# Substitutions in a minibinder against fructosamine kinase

The target is fructosamine kinase from Actinomycetes.

Target sequence: MAELHGKTSPQHGWDHDGWLGLLPQENPWDEDGHHFFATHRILRYLREPRVQQALELEDLVGLERLCGRLSELVPAAPAVLTHGDLWKSNIISTTTGEPVFIDPAVSWTWAEVDLSMAYCTGGIPEPFFAAYHELRPPEPGWRDRLQLLNLRELLSVLAHFGPAGDYAVRVRDVVKRFS

Starting binder sequence: MVEFVILRVRIGKRPPEEILKEIRERIEKAEKEYGVTLDVEQILEKFAEKLKRYGGKPNKELALLFKEI

Co-folded model of the target and the binder:
Amino acid sequence: MAELHGKTSPQHGWDHDGWLGLLPQENPWDEDGHHFFATHRILRYLREPRVQQALELEDLVGLERLCGRLSELVPAAPAVLTHGDLWKSNIISTTTGEPVFIDPAVSWTWAEVDLSMAYCTGGIPEPFFAAYHELRPPEPGWRDRLQLLNLRELLSVLAHFGPAGDYAVRVRDVVKRFS
Amino acid sequence: MVEFVILRVRIGKRPPEEILKEIRERIEKAEKEYGVTLDVEQILEKFAEKLKRYGGKPNKELALLFKEI
Repeated sequence: MAELHGKTSPQHGWDHDGWLGLLPQENPWDEDGHHFFATHRILRYLREPRVQQALELEDLVGLERLCGRLSELVPAAPAVLTHGDLWKSNIISTTTGEPVFIDPAVSWTWAEVDLSMAYCTGGIPEPFFAAYHELRPPEPGWRDRLQLLNLRELLSVLAHFGPAGDYAVRVRDVVKRFS
Repeated sequence: MVEFVILRVRIGKRPPEEILKEIRERIEKAEKEYGVTLDVEQILEKFAEKLKRYGGKPNKELALLFKEI
């Protein structure tokens, strides 16, 4: 994973729109990572009927406010080649313990977007992250940023399944913390 | 130095059994070429389930990324 994130681009995006799960992933080219993440990874979900059913108006307004603050909350960083759907179900170990990654939702964007899904979905052993951070040392405040950046995954789950599990509560908690 | 191999298979309108056969062949080739053992049946099971979800979607690719030795 760290080697994939060693590849950089002057812009966020991809050659074409793709898919995250069953829904389109918007990948227009953008030099502004904060605008890209706000517009195409967070706010694009606010129009989804199942997100509107799962969240209250206050939550939606809070998401917009949070997006207006992203430049304060997330330091500018290079766009890197990301997996885009990095969670336990998409990671397979070889018999020698080497990771194999499947089914990406590829884009050039922040490396911590990949880490946010991997950390926040759980079930990935700490040695995976320790090995990653040995090669790609984390920036100060990364732990809190992963919670914030995980809004993308949380909103995607709501968009796919509606008010299932505790995802709406988790979105609301992130909004209250960072808005 | 850490290296990786990308295995990419386009879904399109191809029959699922044809896609799964191609995925198996590419995994087995990578196992032989790089001297690794993959859980081929687990990988195929995951891709079979994903093919049921993603059939017919334009630009959807199933990919396999792993560290090259």

All structures and binding effects here are model predictions, and experiments might show something different.

## K60R

Flag on K60R: a possible large gain in predicted affinity. The starting binder has no reliable placement on the target, so the old lysine has no contacts to compare. In the new complex, binder R60 lies in a loop against target W19, hydrogen-bonds to the backbone of target G21 and forms a salt bridge with target D103.

Arginine's flat, charged guanidinium group can rest on an aromatic ring while donating hydrogen bonds in several directions, which probably suits this site better than lysine's compact amine. This candidate becomes the baseline.

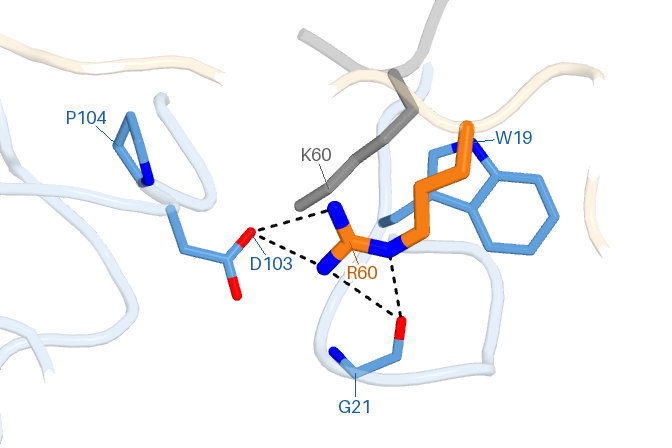
K60R with target W19, G21, D103 and P104, showing the old side chain in gray, the new one in orange and the target's residues in blue. The close-ups each come from a single predicted structure, whose polar contacts are dashed; the text follows the consensus of the predictions, so the two can differ.

## M1R

For M1R, predicted binding shows a loss relative to the baseline. The binder's N-terminal methionine only grazes target K7, and arginine finds no lasting partner. Binder L65 gains contact with target F101, but binder V2 loses its backbone hydrogen bond to target K7, and binder Y54 no longer rests against target D103. Extra positive charge near the target's lysine may unsettle this end of the chain. The substitution is dropped.

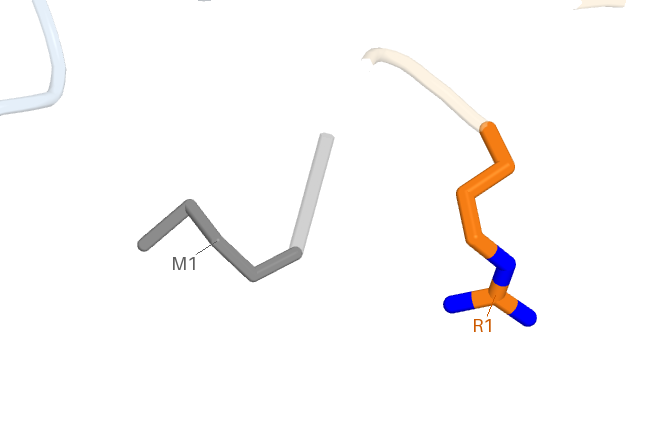
M1R, with the old binder laid onto the new pose and no target residue close enough to draw.

## A63Q

Against the target, A63Q makes for an essentially unchanged binder in the prediction. Position 63, in the binder's second strand, shares a backbone hydrogen bond with target D103 and touches target P104. Glutamine keeps both and adds a hydrogen bond to the P104 backbone. Elsewhere, binder L65 meets target F101, while binder L64 leaves target I102. These gains and losses may offset each other, and the baseline keeps alanine.

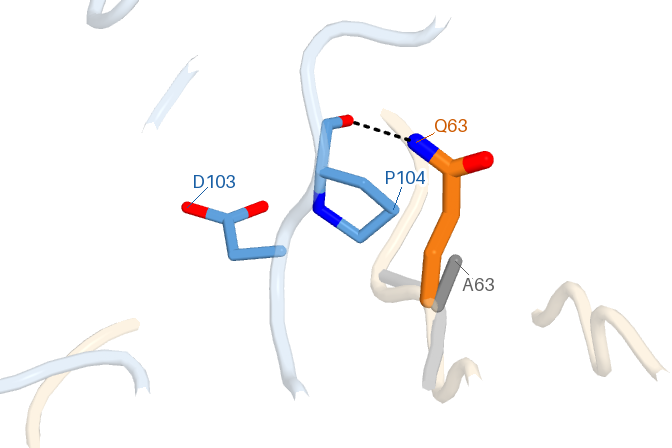
A63Q with target D103 and P104.

## A63L

The A63L variant's modelled binding falls far below the baseline's. Leucine retains alanine's contacts with target D103 and P104, but binder D39 loses its hold on target T94 and T95, and binder L64 separates from target I102. Since glutamine is tolerated, size alone is an unlikely cause. A branched side chain with no polar tip may fit poorly here and shift the binder. Alanine stays.

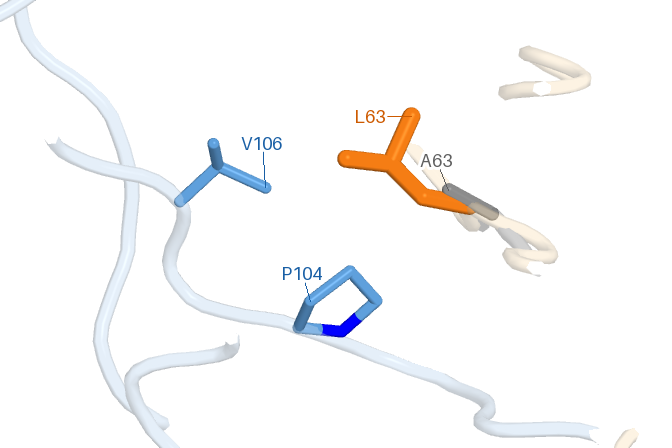
A63L with target P104 and V106.

## E61R

E61R is flagged for a possible large loss of predicted affinity. Binder E61, in the second strand, only brushes target D103, and arginine makes no persistent contact despite its complementary charge. Further away, binder V2 and E3 lose their hydrogen bond and salt bridge to target K7, and binder Y54 loses contact with target D103. Reversing the charge next to binder R60 may disturb how the strand sits, though the local contacts do not show this. E61 is kept.

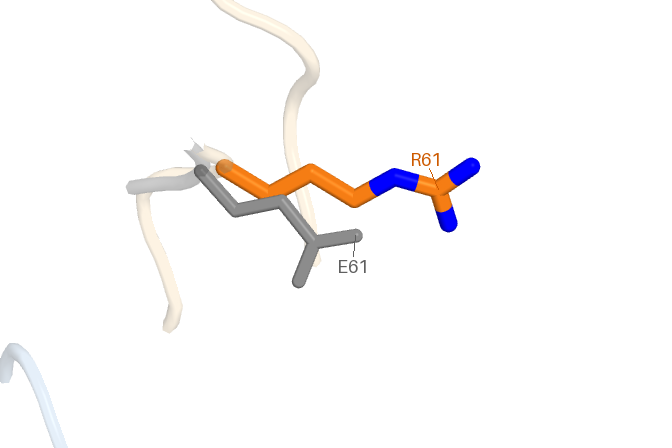
E61R, with no target residue close enough to draw.

## I43L, F47M and N59K

With I43L, F47M and N59K together, computed binding is weaker than the baseline's. In the binder's second helix, L43 keeps isoleucine's contact with target I92 and also reaches target V100, while M47 touches target I102 as phenylalanine does. Loop position 59 only skims target W19, before and after.

Binder D39, K46 and L65 gain contacts, but binder Y54 loses touch with target G21. The contacts give no clear reason for the decline, and no single substitution can be blamed. The set is not adopted.

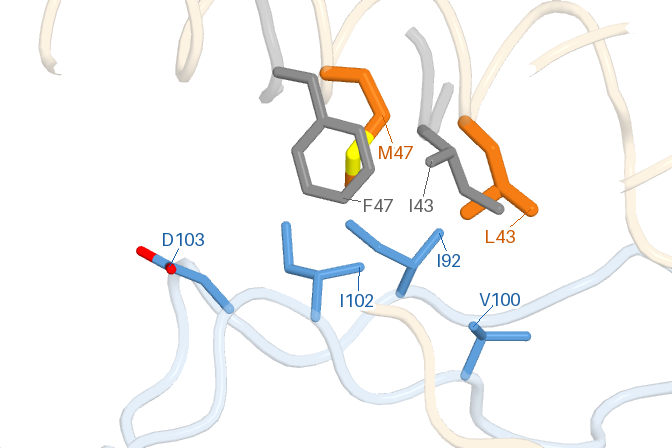
I43L and F47M with target I92, V100, I102 and D103.

## M1S, R10Q and I69N

Combining M1S, R10Q and I69N makes for a binder predicted to be about as strong as the baseline. Serine gives up methionine's faint contact with target K7, and binder positions 10 and 69 have no stable target partner in either form, which may explain the tolerance. Binder K46 gains contact with target I92, while binder K57 and L64 part from target W19 and I102, respectively. The baseline is unchanged.

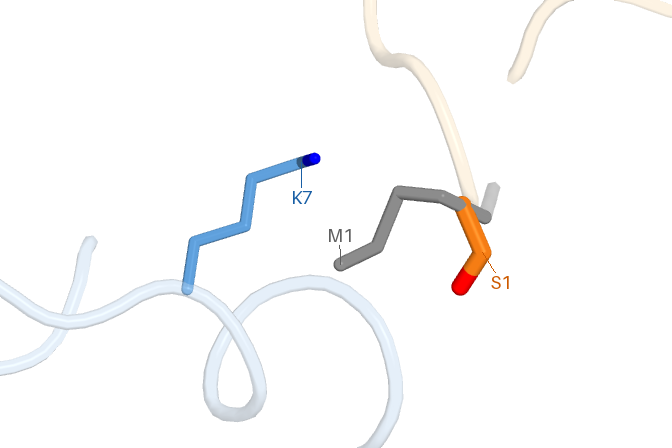
M1S with target K7.

## V2K

The V2K variant underperforms the baseline in predicted binding. Binder V2 sits against target E3 and hydrogen-bonds through its backbone to target K7. Lysine loses both interactions and forms no salt bridge with target E3, although binder L65 gains contact with target F101. A compact, nonpolar valine may hold this terminal segment in place better than a long, charged side chain. V2 remains.

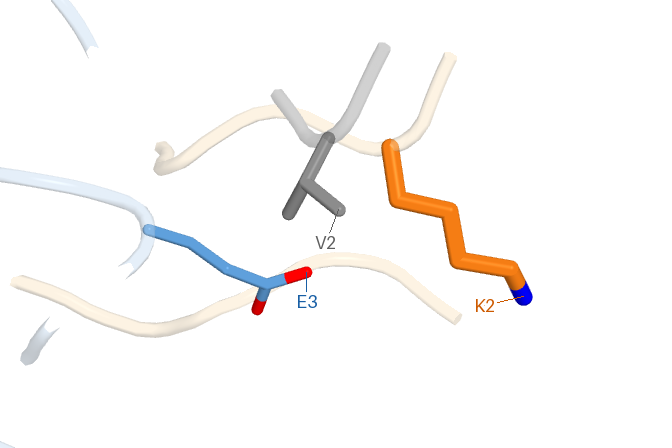
V2K with target E3.

## F47L

Flag on F47L: a possible loss of modelled affinity. Both side chains touch target I102 from the binder's second helix. Binder I43, K46 and L65 gain contacts with target V100, I92 and F101, respectively, while binder D39 loses its hydrogen bond to the target T95 backbone. These changes do not readily explain the result, though leucine's branched shape may fit I102 less well. The candidate is set aside.

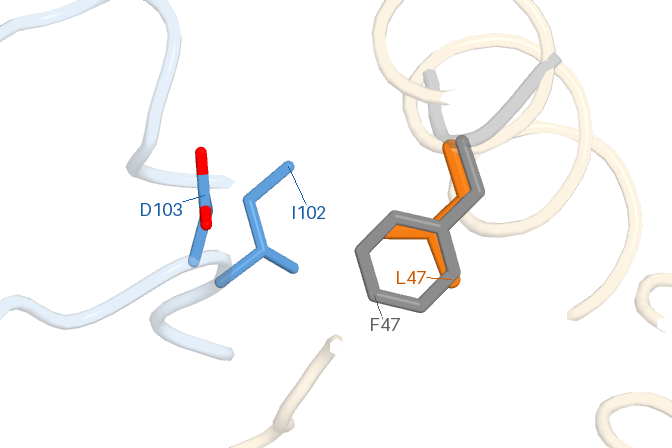
F47L with target I102 and D103.

## M1S, K57N and A63Q

For M1S, K57N and A63Q together, predicted binding shows a gain over the baseline. Binder S1 has no lasting target contact. In the loop before binder R60, the shorter, neutral N57 stays against target W19 but gives up lysine's contact with target L22. Binder Q63 again adds a hydrogen bond to the target P104 backbone. Binder L65 gains target F101, while binder D39 lets go of target T94 and T95.

A63Q alone and the earlier set containing M1S each made little difference. K57N is never tested alone, however, so the gain belongs to the combination. All three enter the baseline.

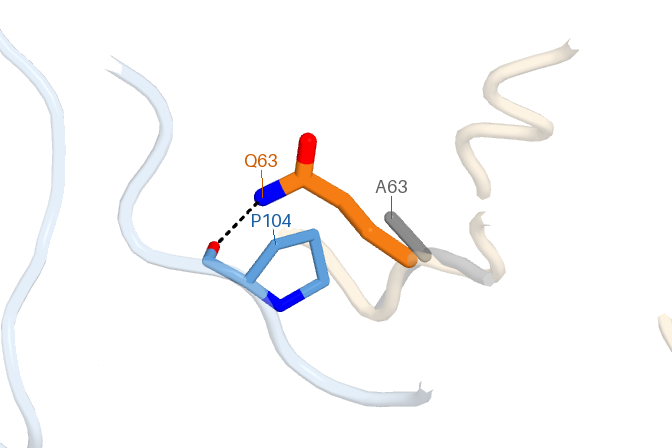
A63Q with target P104.

## N57D

Against the target, N57D makes for a much worse binder in the model. Binder N57 rests on target W19, whereas aspartate hardly reaches it, and binder Q63 loses its hydrogen bond to the target P104 backbone. Asparagine and aspartate are nearly the same shape, so charge is the likely cause: a carboxylate is costly to strip of water beside an aromatic ring. N57 stays.

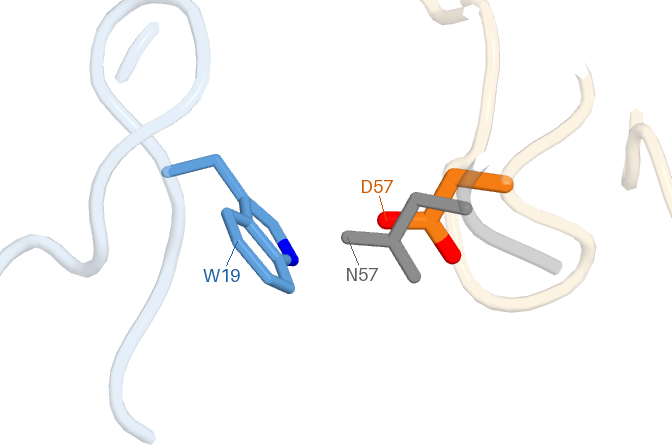
N57D with target W19.

## Q63R

The Q63R variant's predicted binding trails the baseline's. Arginine preserves glutamine's interactions with target D103 and P104 and adds a salt bridge to D103, so the contacts alone do not account for the loss. Binder R60 already pairs with that aspartate, and another positive group may crowd the site. Q63 is retained.

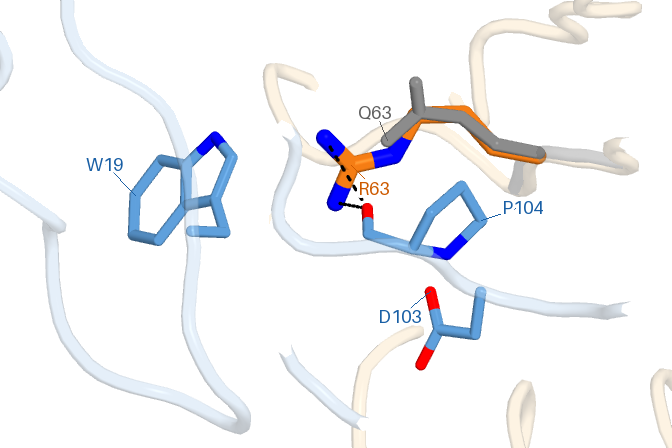
Q63R with target W19, D103 and P104.

## R60L

R60L is flagged for a possible large drop in predicted affinity. Leucine still covers target W19, but it cannot make arginine's hydrogen bond to target G21 or its salt bridge with target D103. Binder N57 also slips off target W19, while binder Q63 gains a backbone hydrogen bond to target D103. Nonpolar contact alone appears insufficient at position 60, and arginine stays.

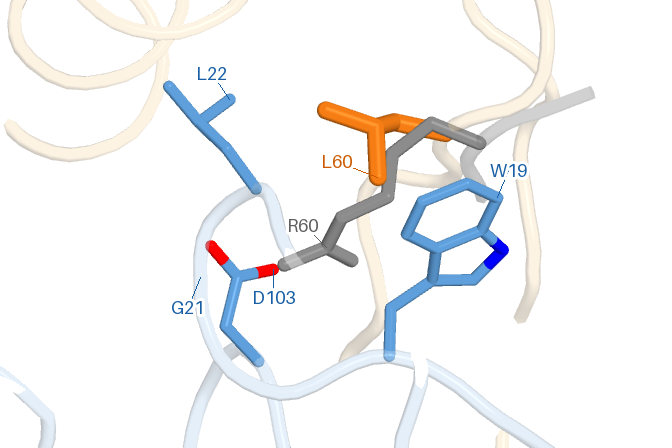
R60L with target W19, G21, L22 and D103.

## R60Y

For R60Y, computed binding shows a large loss relative to the baseline. Tyrosine trades the salt bridge with target D103 for a hydrogen bond and loses target W19 and G21. Binder F4 gains contact with target K7, but binder E3 loses its salt bridge to that lysine, binder Y54 its hydrogen bond to target D103, and binder F66 its contact with target V100.

Lysine offers charge, leucine a nonpolar surface and tyrosine a ring with a hydroxyl. Arginine probably does better by combining charge, a flat face and multiple hydrogen-bond donors. R60 is kept.

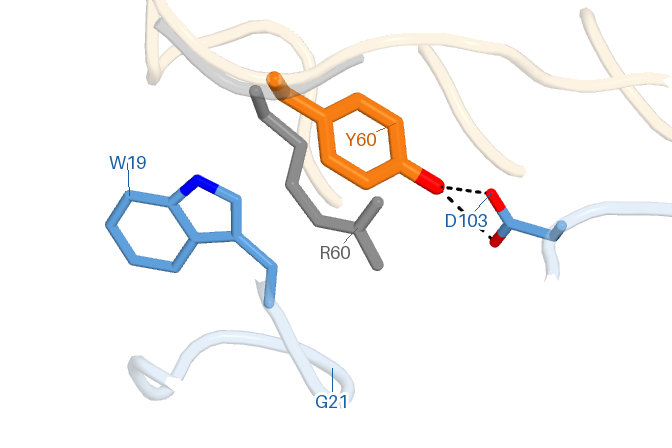
R60Y with target W19, G21 and D103.

## F47M

On its own, F47M makes for a better predicted binder. Methionine touches target I102 just as phenylalanine does, and no other contacts change, so they leave the gain unexplained. An unbranched, flexible side chain may mold to I102 better than either a rigid ring or leucine.

The earlier decline with F47M involved two other substitutions and a different baseline, which shows how a mixed candidate can hide a useful change. M47 joins the baseline.

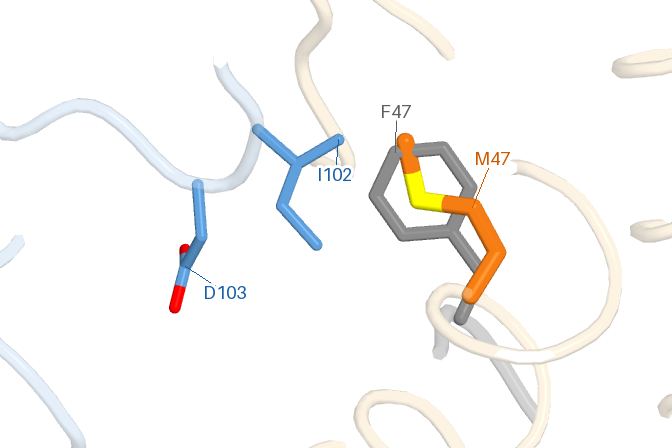
F47M with target I102 and D103.

## T37E, L65F and K67E

The variant with T37E, L65F and K67E falls far short of the baseline in predicted binding. Binder loop position 37 stays at the fringe of target T94 and T96 and loses its faint contact with target T95. In the second strand, binder F65 keeps leucine's contacts with target L4 and F101 and extends to target H83 and P104. Binder K67 forms salt bridges with target E3 and E98, whereas glutamate puts a negative charge beside both.

Binder L64 gains target I102, but binder I6 leaves target W14 and V106, and binder Q63 loses its hydrogen bond to target P104. Charge repulsion is a plausible cause, as is crowding by the phenylalanine, but no substitution is isolated. None is kept.

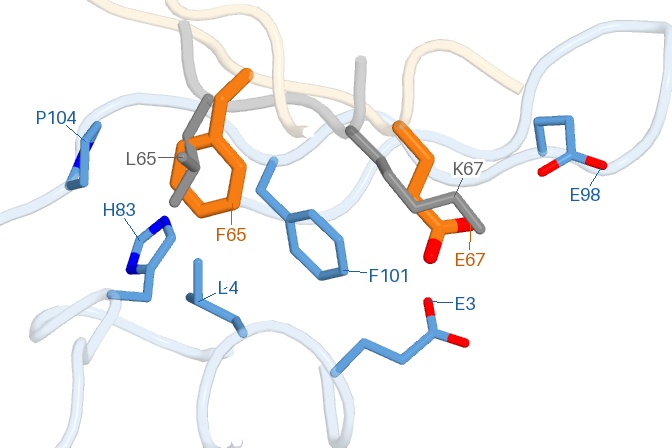
L65F and K67E with target E3, L4, H83, E98, F101 and P104.

## The resulting design

The best design carries M1S, F47M, K57N, R60 in place of lysine, and A63Q. It is predicted to bind far better than the start, with a confidently modelled interface.

Final binder sequence: SVEFVILRVRIGKRPPEEILKEIRERIEKAEKEYGVTLDVEQILEKMAEKLKRYGGNPNRELQLLFKEI

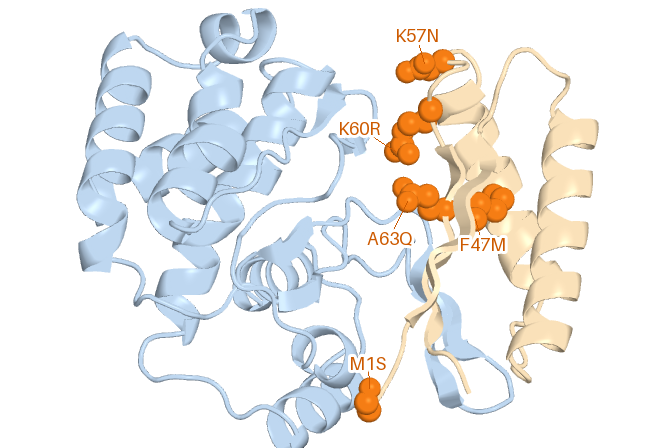
The whole final complex, with the target in pale blue, the binder in pale orange and the side chains that differ from the start as orange spheres.

## What this target wants from a binder

Above all, the predictions favor arginine at binder position 60, linking target W19, G21 and D103. Binder K50 and Y54 also engage target D103, and a neutral asparagine at binder position 57 suits target W19.

The binder's second strand pairs with the target backbone, through Q63 to target D103 and L65 to target F101. Position 63 accepts alanine or glutamine. Binder L64 and F66 provide nonpolar cover for target V100, and binder K67 complements acidic target E3 and E98.

On the second helix, the models favor methionine at position 47 against target I102, with binder I43 against target I92. Near the N-terminus, binder V2 and E3 hold target K7, binder F4 meets target E3 and L4, and binder I6 meets target W14 and V106. Many of these roles rest on modelled contacts alone.

The predictions argue against replacing binder R60, adding positive charge at binder positions 1, 2, 61 or 63, placing aspartate at 57, or using leucine at 47 or 63. Acid at 67 is also suspect. Added contacts, even a salt bridge, do not reliably improve predicted binding, so each substitution is best judged across the whole interface.